Editing a nanobody against a bacterial GCN5-related N-acetyltransferase

The target is a bacterial GCN5-related N-acetyltransferase: MSRVSEADGPAADPKTRDPKTRDPKTRDPKIREAQIREATIADVPRIVPLIESAYRGDSSRGGWTTEADLLDGQRTDEADVTAAVTDAGSRMILAEDGDDLLACCLVQHRGTYAYFGMFAVSPTSQGTGLGKRVLAVAEDLARDDLGLTTMHMTVIRQRADLIAWYVRRGYKQTGEMRPFPYGDLRFGKPRRDDLEFEVLVKELV

The starting nanobody, numbered sequentially rather than by an antibody scheme: QLQLVESGGGLVQAGGSMRLSCAASRNTFTFTVGWHRQAPGKQRELVAKIRKESTNYADSVKGRFTISRDNTKNTVYLQMNSLKVEDTAVYYCAAFDFFFLDYYWGQGTQVTVSS

Predicted structure:
């Protein structure tokens, strides 16, 4: 789990260098090119399984974004995702390779700052640098399209590997905490009673 | 962006009743909406929350306070009965966003319960 947060991907397994990968000085465009675009409502049925695969249950345990040790149950449903995609103040970004949906995130205009959330990378695509690309696109959208100079997010405080990953991308831990919504079954069934969210912030240059 | 505006606060005698309103600038169907309160010198605490048909209350207000929603007005209410001096506080409306894992807050409305 923690080794995936290094975002090195290739260093987590001594045999990650597949002999069929190209010569280092030549690059096959297909190896580096997931296509990144904004979601439409037609994408919603594919987004829900992606989020669930990245955050919950046994399938998520192969990835560094898993919440399976902290929470049981679903993270989201089609109604929630539809609301996010159709909300005028929010932009959902997808990364895909053909028919395969590999990653998503949400960026929201909060008046004076942008808010980043629902960041999911398929466990099978983690460690490839895809997460860094998606985050960078979200930051570019916030700065260049929305005209905002600060990005905020919240992260479950106990997800230290995820927080470390964001810190490596230039985010700062603020120490500002938000209460976890205990007793709200929509978010899932918590496996511990000390969960809370920490606010992370980055200045977008 | 979601804006929340509280109203209905004021002065009330102990044993009395009061209803607070939280008007949202848009549909809050995908949010958990709740009331929190902060008495002088104390930390803000959850009072009641609602998501769809599910409600939850702090032990100190169970049986006296009722949270409800009018979906046609994007408004959440807190009916406060049998009020006590210790219910005196600024009451804040909050909406929790499950996608962003963060809260939107209103400006607060003062409730003062006199003996």
């Amino acid at each position: 789990m923690s080794r995936v947060s290094e975002a090195d991907g290739p260093a987590a397994d001594p045999k990650t260098r597949d002999p069929k990968t190209r010569d280092p000085k030549t690059r096959d465009p297909k190896i580096r090119e997931a296509q990144i675009r904004e979601a439409t409502i037609a994408d919603v049925p594919r987004i829900v399984p992606l989020i669930e695969s990245a955050y919950r249950g046994d399938s998520s345990r192969g990835g560094w974004t898993t919440e399976a040790d902290l929470l049981d149950g679903q993270r989201t449903d089609e109604a929630d995702v539809t609301a996010a995609v159709t909300d005028a103040g929010s932009r959902m970004i997808l990364a895909e390779d053909g028919d395969d949906l590999l990653a998503c995130c949400l960026v929201q205009h909060r008046g004076t700052y942008a808010y980043f959330g629902m960041f999911a990378v398929s466990p099978t695509s983690q460690g490839t640098g895809l997460g860094k690309r998606v985050l960078a696109v979200a930051e570019d959208l916030a700065r260049d399209d929305l005209g905002l100079t600060t990005m905020h997010m919240t992260v479950i405080r106990q997800r230290a590997d995820l927080i470390a990953w964001y810190v490596r991308r230039g985010y700062k831990q603020t120490g500002e905490m938000r209460p976890f919504p205990y007793g709200d079954l929509r978010f899932g069934k918590p496996r511990r009673d000390d969960l809370e969210f920490e606010v992370l912030v980055k200045e977008l240059v | 962006q979601l804006q929340l505006v509280e109203s209905g606060g004021g002065l009330v005698q102990a044993g009395g009743s009061m209803r607070l309103s939280c008007a949202a600038s848009r549909n809050t169907f995908t949010f958990t909406v709740g009331w929190h309160r902060q008495a002088p010198g104390k930390q803000r605490e959850l009072v009641a929350k609602i998501r769809k048909e599910s409600t939850n209350y702090a032990d100190s207000v169970k049986g006296r306070f009722t949270i409800s929603r009018d979906n046609t007005k994007n408004t959440v209410y807190l009916q406060m009965n049998s009020l006590k001096v210790e219910d005196t506080a600024v009451y804040y409306c909050a909406a929790f966003d499950f996608f962003f894992l963060d809260y939107y807050w209103g400006q607060g409305t003062q409730v003062t319960v006199s003996s």

Every structure and binding effect described here comes from computation, not from measurement.

What happens if p.Lys52Arg exchanges one positive side chain for another in the nanobody's CDR2?

Prediction: The modelled interface improves, and this design becomes the baseline. The starting nanobody cannot be placed reliably on the target, whereas Arg52 now forms salt bridges with the target's Asp77 and Asp80. Arginine's broad guanidinium group probably spans neighbouring carboxylates better than lysine's amine, despite the like charge of target Arg186 nearby.

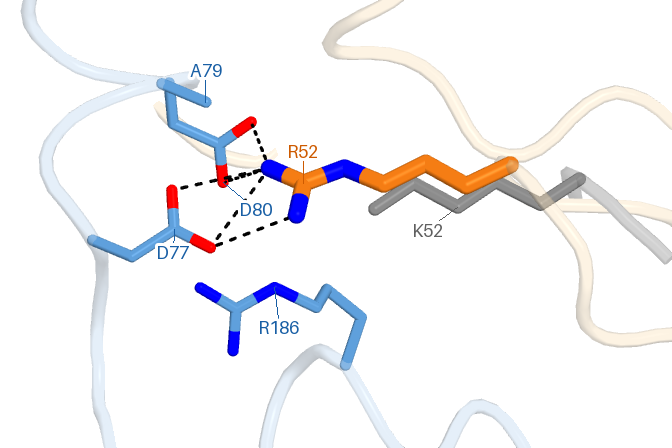
The p.Lys52Arg edit, with the old side chain in gray, the new one in orange, and target Asp77, Ala79, Asp80 and Arg186 in blue. Each close-up shows one of several predicted models, with close polar atoms joined by dashes; the discussion ignores those that don't recur across predictions.

With Arg52 in place, how does the nanobody respond to p.Phe29Ile in CDR1 together with p.Asp102Pro in CDR3?

Prediction: A large predicted loss follows, with no dependable binding position. In the baseline, Phe29 rests on target Ala79, while Asp102 pairs with target Arg110 and Arg178 and hydrogen-bonds to target Tyr115. Proline removes that charge and constrains the backbone, a plausible cost, though the edits are not separated here.

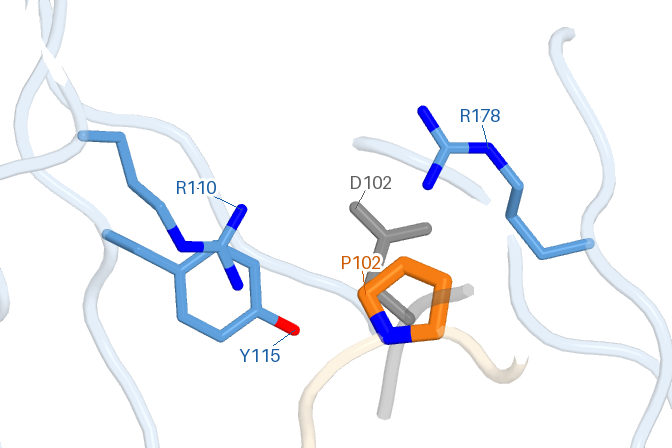
The p.Asp102Pro edit beside target Arg110, Tyr115 and Arg178.

What about changing two CDR3 aromatics, through p.Phe98Asn and p.Tyr103Phe?

Prediction: This design scores far below the baseline, and its placement is uncertain. Phe98 lies against target Asp184, Arg186 and Phe187, and Tyr103 hydrogen-bonds to the backbone of target Pro179. Asparagine offers less packing surface and phenylalanine lacks the hydroxyl, so either edit could be responsible.

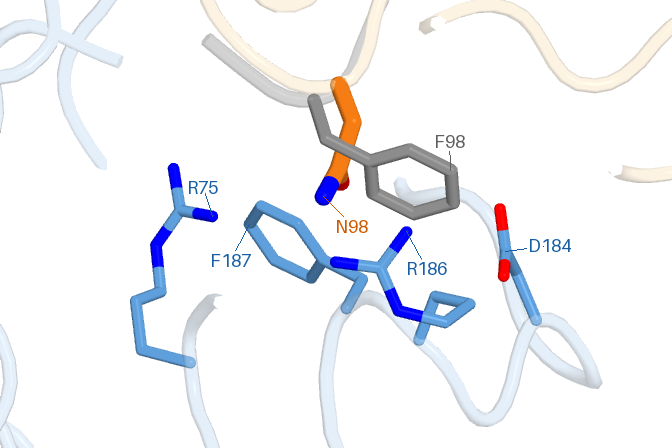
The p.Phe98Asn edit among target Arg75, Asp184, Arg186 and Phe187.

Suppose the middle of CDR3 takes p.Phe100Gln and p.Leu101Ile. Which way does the result go?

Prediction: Predicted binding is much weaker, and no reliable complex emerges. The baseline's Phe100 lies across target strand residues 106 to 108 and 115 to 117, while Leu101 meets target Phe187 and Phe197. Polar glutamine may cover the strands poorly, and isoleucine, which branches nearer the backbone, may not fit leucine's space.

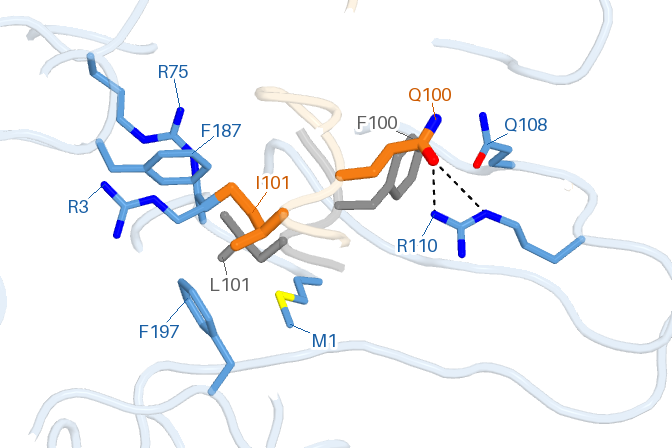
The p.Phe100Gln and p.Leu101Ile edits, with target residues including Gln108, Phe187 and Phe197.

What does a positive charge do in CDR1, introduced by p.Phe29Arg alone?

Prediction: The modelled interface deteriorates sharply, leaving the nanobody's position unresolved. Phe29 packs against Ala79 on a target helix. That contact looks modest, but an alanine methyl group presumably suits a nonpolar partner better than a charged one. The ring may also help shape CDR1.

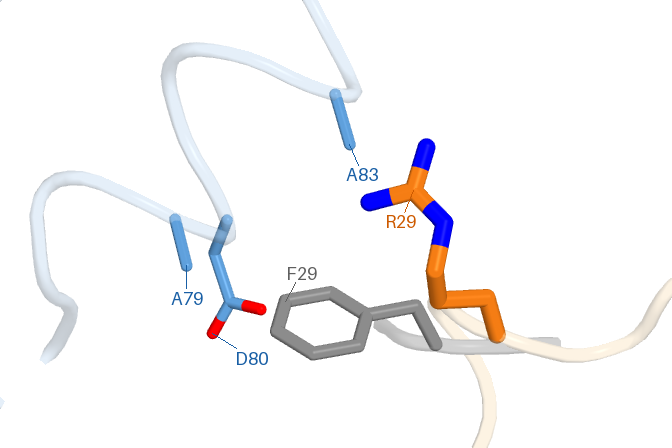
The p.Phe29Arg edit near target Ala79, Asp80 and Ala83.

And if p.Asp102Glu keeps the charge in CDR3 while adding one methylene?

Prediction: Predicted affinity is lower, and the binding position becomes uncertain. Glutamate could in principle reproduce aspartate's salt bridges to target Arg110 and Arg178 and its hydrogen bond to target Tyr115. The result suggests that this site depends on reach and geometry as well as charge.

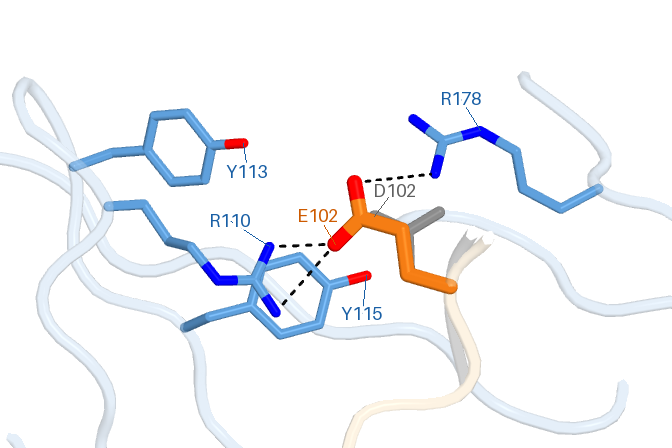
The p.Asp102Glu edit with target Arg110, Tyr113, Tyr115 and Arg178.

How do p.Thr30Asn in CDR1 and p.Phe100Tyr in CDR3 fare together?

Prediction: They bring a large predicted loss, without a trustworthy placement. Thr30 normally sits against target Asp80, and asparagine changes its shape. Tyrosine keeps the ring that Phe100 lays against target Leu106 and Tyr115, but adds a hydroxyl that needs room and a partner. Either difference might explain the result.

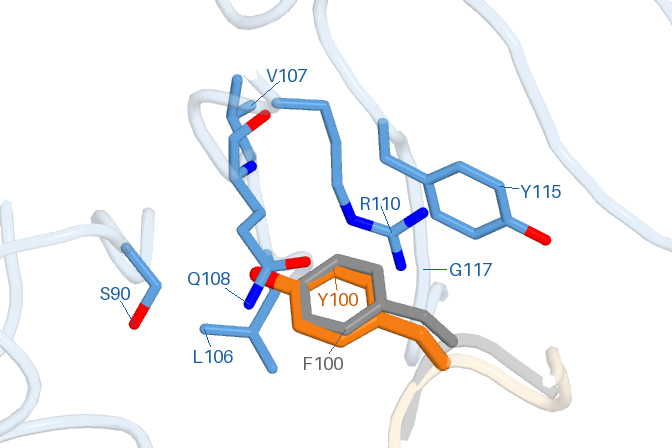
The p.Phe100Tyr edit, with target residues including Ser90, Leu106, Gln108 and Tyr115.

What would you expect from p.Arg51Tyr in CDR2 combined with p.Phe96Leu in CDR3?

Prediction: Predicted binding is much stronger, and both edits join Arg52 in the baseline. Arg51 has a salt bridge to target Asp80 but sits near the positive target Arg186. Tyr51 instead hydrogen-bonds to Asp80 and packs against Arg186, plausibly relieving repulsion. Leu96 keeps the contact with target Pro181 and trades target Phe197 for Phe187.

Elsewhere, the nanobody's Thr30 and Thr32 gain hydrogen bonds to Arg186, its Arg52 is no longer close to that charge, and its Phe98 reaches target Met118. Backbone hydrogen bonds from Phe98 to target Arg75 and from Phe100 to target Thr154 disappear. The credit belongs to the pair of edits.

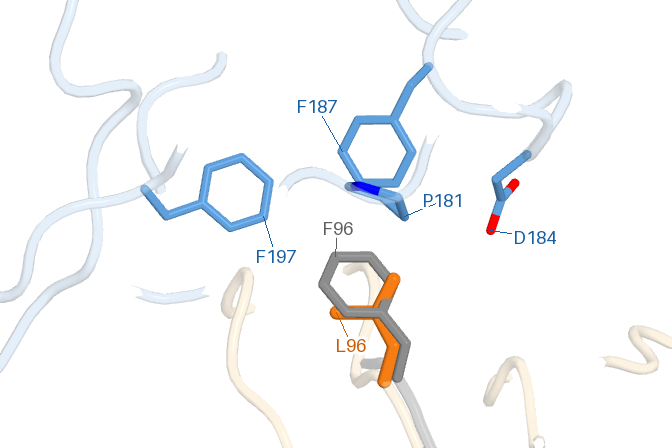
The p.Phe96Leu edit among target Pro181, Asp184, Phe187 and Phe197.

From this baseline, what comes of adding opposite charges, p.Thr30Lys in CDR1 and p.Phe99Glu in CDR3?

Prediction: Predicted affinity is far lower, with no settled binding position. Phe99 occupies a largely nonpolar patch formed by target Val81, Ala84, Leu106 and Met118, beside target Asp80. Glutamate would probably be buried there near a like charge. Lysine may also disturb the fit of Thr30 against target Asp80 and Arg186.

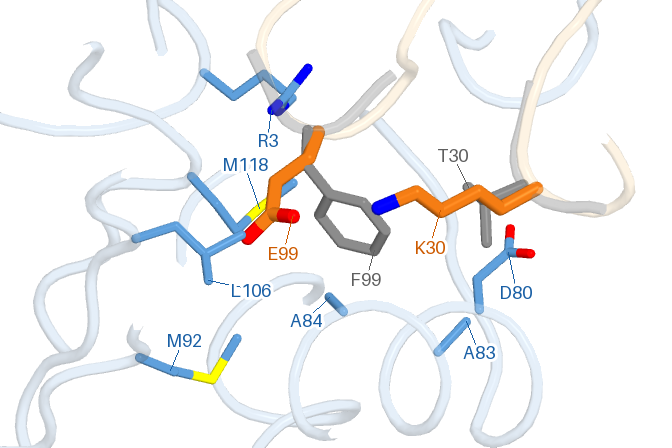
The p.Phe99Glu and p.Thr30Lys edits laid onto the earlier design's pose, near target Asp80, Ala84, Leu106 and Met118.

What if CDR3 receives only p.Phe100Thr?

Prediction: The design scores far below the baseline and cannot be positioned with confidence. Phe100 covers target Leu106, Gln108, Tyr115, Phe116 and Gly117, a surface that threonine is probably too small to span. This isolated edit supports a preference for phenylalanine, consistent with the earlier paired edits to glutamine and tyrosine.

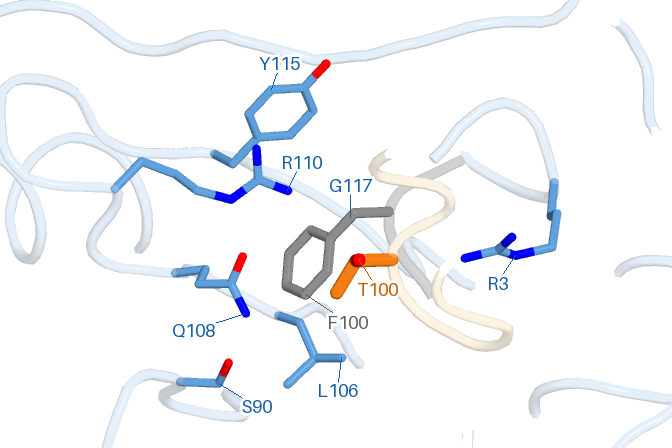
The p.Phe100Thr edit laid onto the earlier design's pose, near target Leu106, Gln108, Tyr115 and Gly117.

Where does p.Phe31Leu in CDR1, paired with p.Tyr103Phe in CDR3, leave the design?

Prediction: The modelled interface deteriorates greatly, and no clear arrangement remains. Phe31 only grazes target Arg186, so its contacts explain little, although it could support its own loop. Tyr103 leans on target Arg178 and Pro179 and hydrogen-bonds to the latter's backbone. Both designs lacking its hydroxyl fare badly, but each carries another edit.

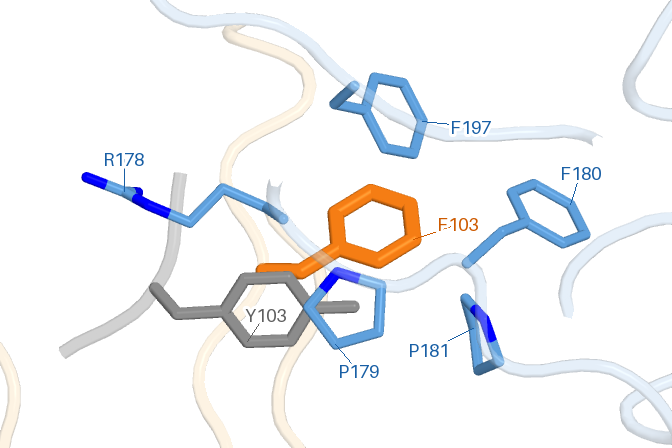
The p.Tyr103Phe edit beside target Arg178, Pro179, Phe180, Pro181 and Phe197.

How about making two CDR1 neighbours smaller, with p.Phe29Ile and p.Thr30Gly?

Prediction: There is a predicted loss, although the nanobody still has a defined position. Ile29 touches target Ala83 instead of Ala79. Gly30 keeps the backbone hydrogen bond to target Arg186, which needs no side chain, but gives up packing on target Asp80. Farther away, Tyr104 gains packing against target Arg110 and Phe98 loses target Met118. The lost packing may outweigh what is gained.

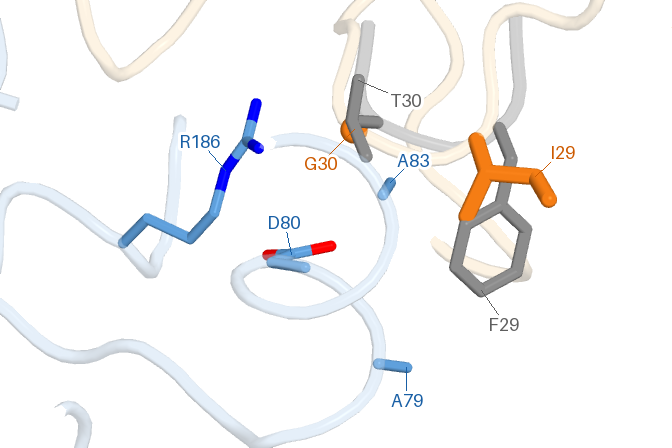
The p.Thr30Gly and p.Phe29Ile edits with target Ala79, Asp80, Ala83 and Arg186.

At the end of CDR3, what follows when p.Tyr104His swaps one ring for another?

Prediction: Predicted binding is weaker. Tyr104 hydrogen-bonds to target Arg110, whereas histidine makes only glancing contact with it. Histidine can form hydrogen bonds too, so its shorter reach is the likely limitation.

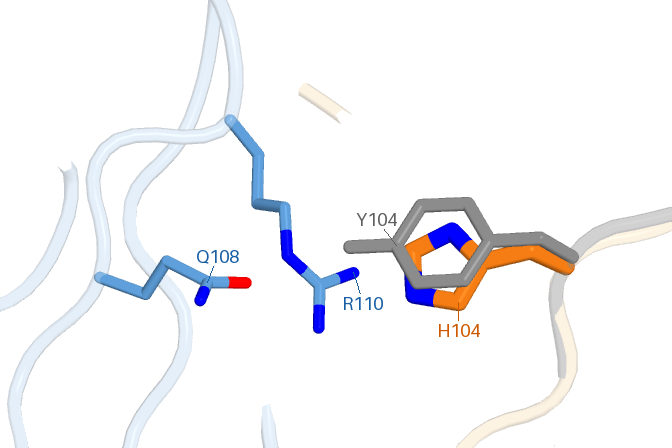
The p.Tyr104His edit near target Gln108 and Arg110.

What is the effect of p.Phe29Gly in CDR1 alongside p.Leu101Pro in CDR3?

Prediction: The predicted loss is large, and the placement is unreliable. Leu101 contacts the target's first three residues as well as its Thr154, Phe187 and Phe197, and makes a backbone hydrogen bond to Thr154. Proline has less reach and no amide hydrogen, while glycine removes the ring that meets target Ala79. Both could also alter loop shape.

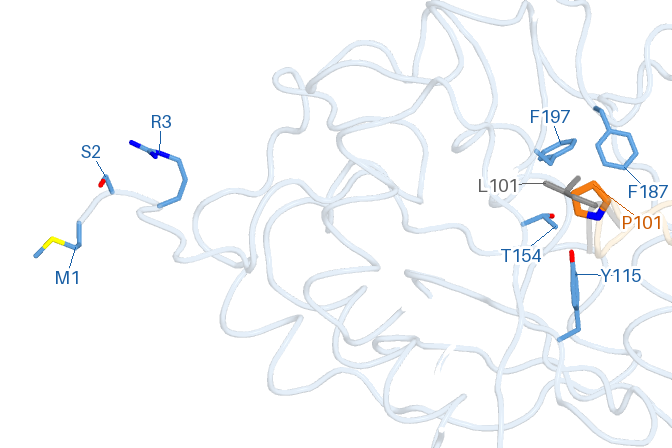
The p.Leu101Pro edit, with target residues including Met1, Arg3, Thr154, Phe187 and Phe197.

What happens when p.Thr30Gly in CDR1 is combined with p.Asp102Pro in CDR3?

Prediction: This design scores far below the baseline, with no convincing complex. Glycine lacks the side chain that meets target Asp80, and proline cannot form salt bridges with target Arg110 and Arg178. Since an earlier design with Gly30 retains its position, suspicion falls on proline, though that edit is not tested alone.

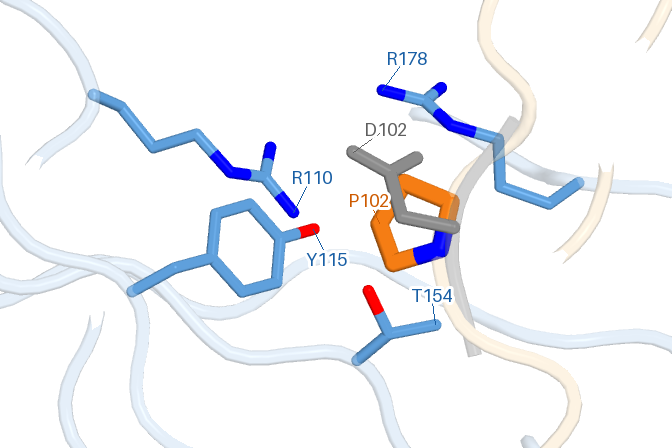
The p.Asp102Pro edit laid onto the earlier design's pose, with target Arg110, Tyr115, Thr154 and Arg178.

How does CDR3 respond to larger side chains, through p.Phe98Trp and p.Leu101Trp?

Prediction: Predicted affinity is much lower, and the nanobody's position is in doubt. Phe98 fits among target Arg3, Met118, Arg186 and Phe187, and the nanobody's Leu101 shares Arg3 and Phe187 as partners. Two bulky indole rings may overcrowd this shared space, although either one might be enough.

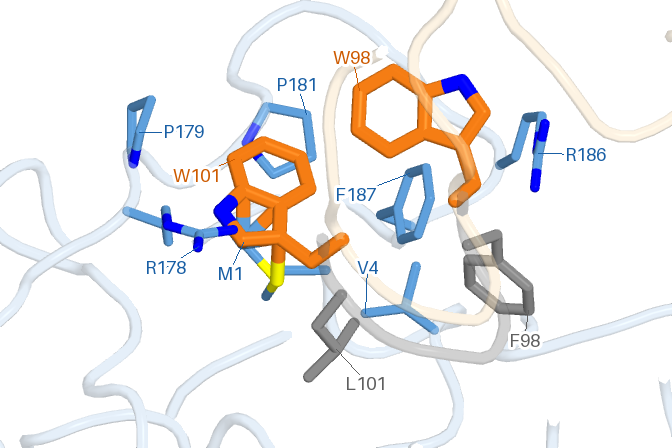
The p.Leu101Trp and p.Phe98Trp edits, with target residues including Met1, Pro181, Arg186 and Phe187.

Back in CDR2, what does p.Tyr51Ser do by placing a hydroxyl on a shorter side chain?

Prediction: The modelled interface deteriorates severely. Tyr51 hydrogen-bonds to target Asp80 and packs against target Arg186, but serine merely brushes target Asp184 and Arg186. The nanobody's Thr32 gains packing on Asp184, while its Phe98 loses target Met118. Tyrosine's ring apparently both supplies surface and carries the hydroxyl to its partner.

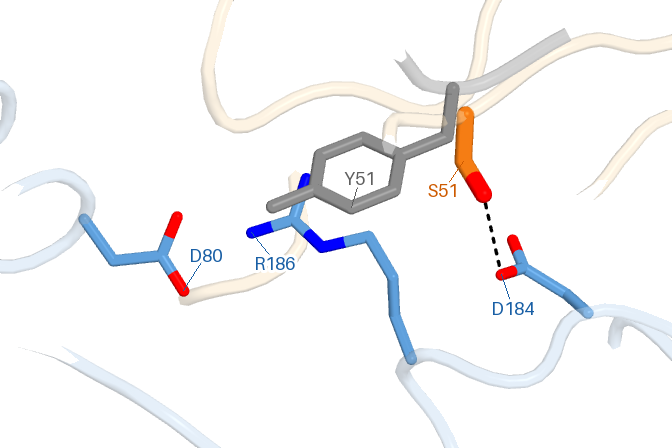
The p.Tyr51Ser edit with target Asp80, Asp184 and Arg186.

What do you make of p.Phe29Ile in CDR1 together with p.Phe98Glu in CDR3?

Prediction: Predicted binding is far weaker, and no reliable placement is found. Glutamate might seem suited to target Arg3 and Arg186, but Phe98 packs against these and against nonpolar target Met118 and Phe187, a role a carboxylate probably fills poorly. Losing the Phe29 ring at target Ala79 may contribute too.

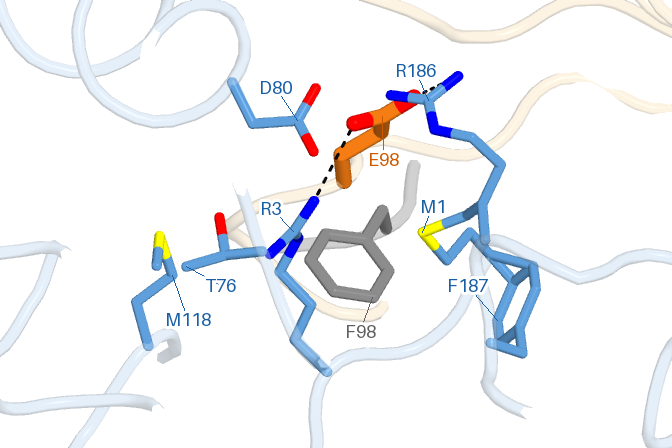
The p.Phe98Glu edit, with target residues including Arg3, Met118, Arg186 and Phe187.

The best design overall carries p.Arg51Tyr, p.Lys52Arg and p.Phe96Leu, scores far above the start, and has a confidently modelled interface: QLQLVESGGGLVQAGGSMRLSCAASRNTFTFTVGWHRQAPGKQRELVAKIYRESTNYADSVKGRFTISRDNTKNTVYLQMNSLKVEDTAVYYCAALDFFFLDYYWGQGTQVTVSS

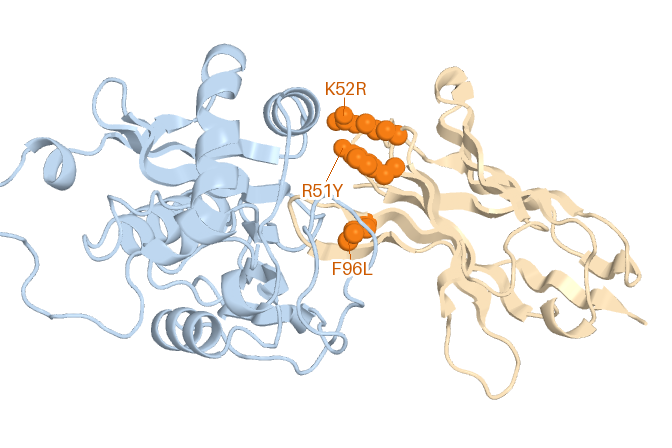
The whole final complex, with the target in pale blue, the nanobody in pale orange, and side chains that differ from the start as orange spheres.

So what does this target want from a binder? The predictions favor a hydrophobic CDR3 core with closely fitted shapes: Phe98 against target Met118 and Phe187, Phe99 between the helix and target Leu106, Phe100 across the strands, and Leu101 against target Phe187 and Phe197. Leu96 adjoins this core at target Pro181, though its own contribution is not isolated.

Around that core, they favor polar groups with the appropriate reach. In CDR2, Arg52 spans target Asp77 and Asp80, and neutral Tyr51 serves both target Asp80 and Arg186. In CDR3, the short acid Asp102 joins target Arg110 and Arg178, with Tyr103 and Tyr104 supplying hydrogen bonds. In CDR1, Phe29 and Thr30 rest on the target helix. The evidence is most direct at nanobody positions 29, 51, 52, 100, 102 and 104, where edits stand alone.

The predictions argue against shortening Tyr51, Phe100 or Tyr104, lengthening Asp102, or placing arginine at position 29. Less directly, from paired edits, they also disfavor charged, polar or oversized side chains in the hydrophobic core, and proline at positions 101 and 102.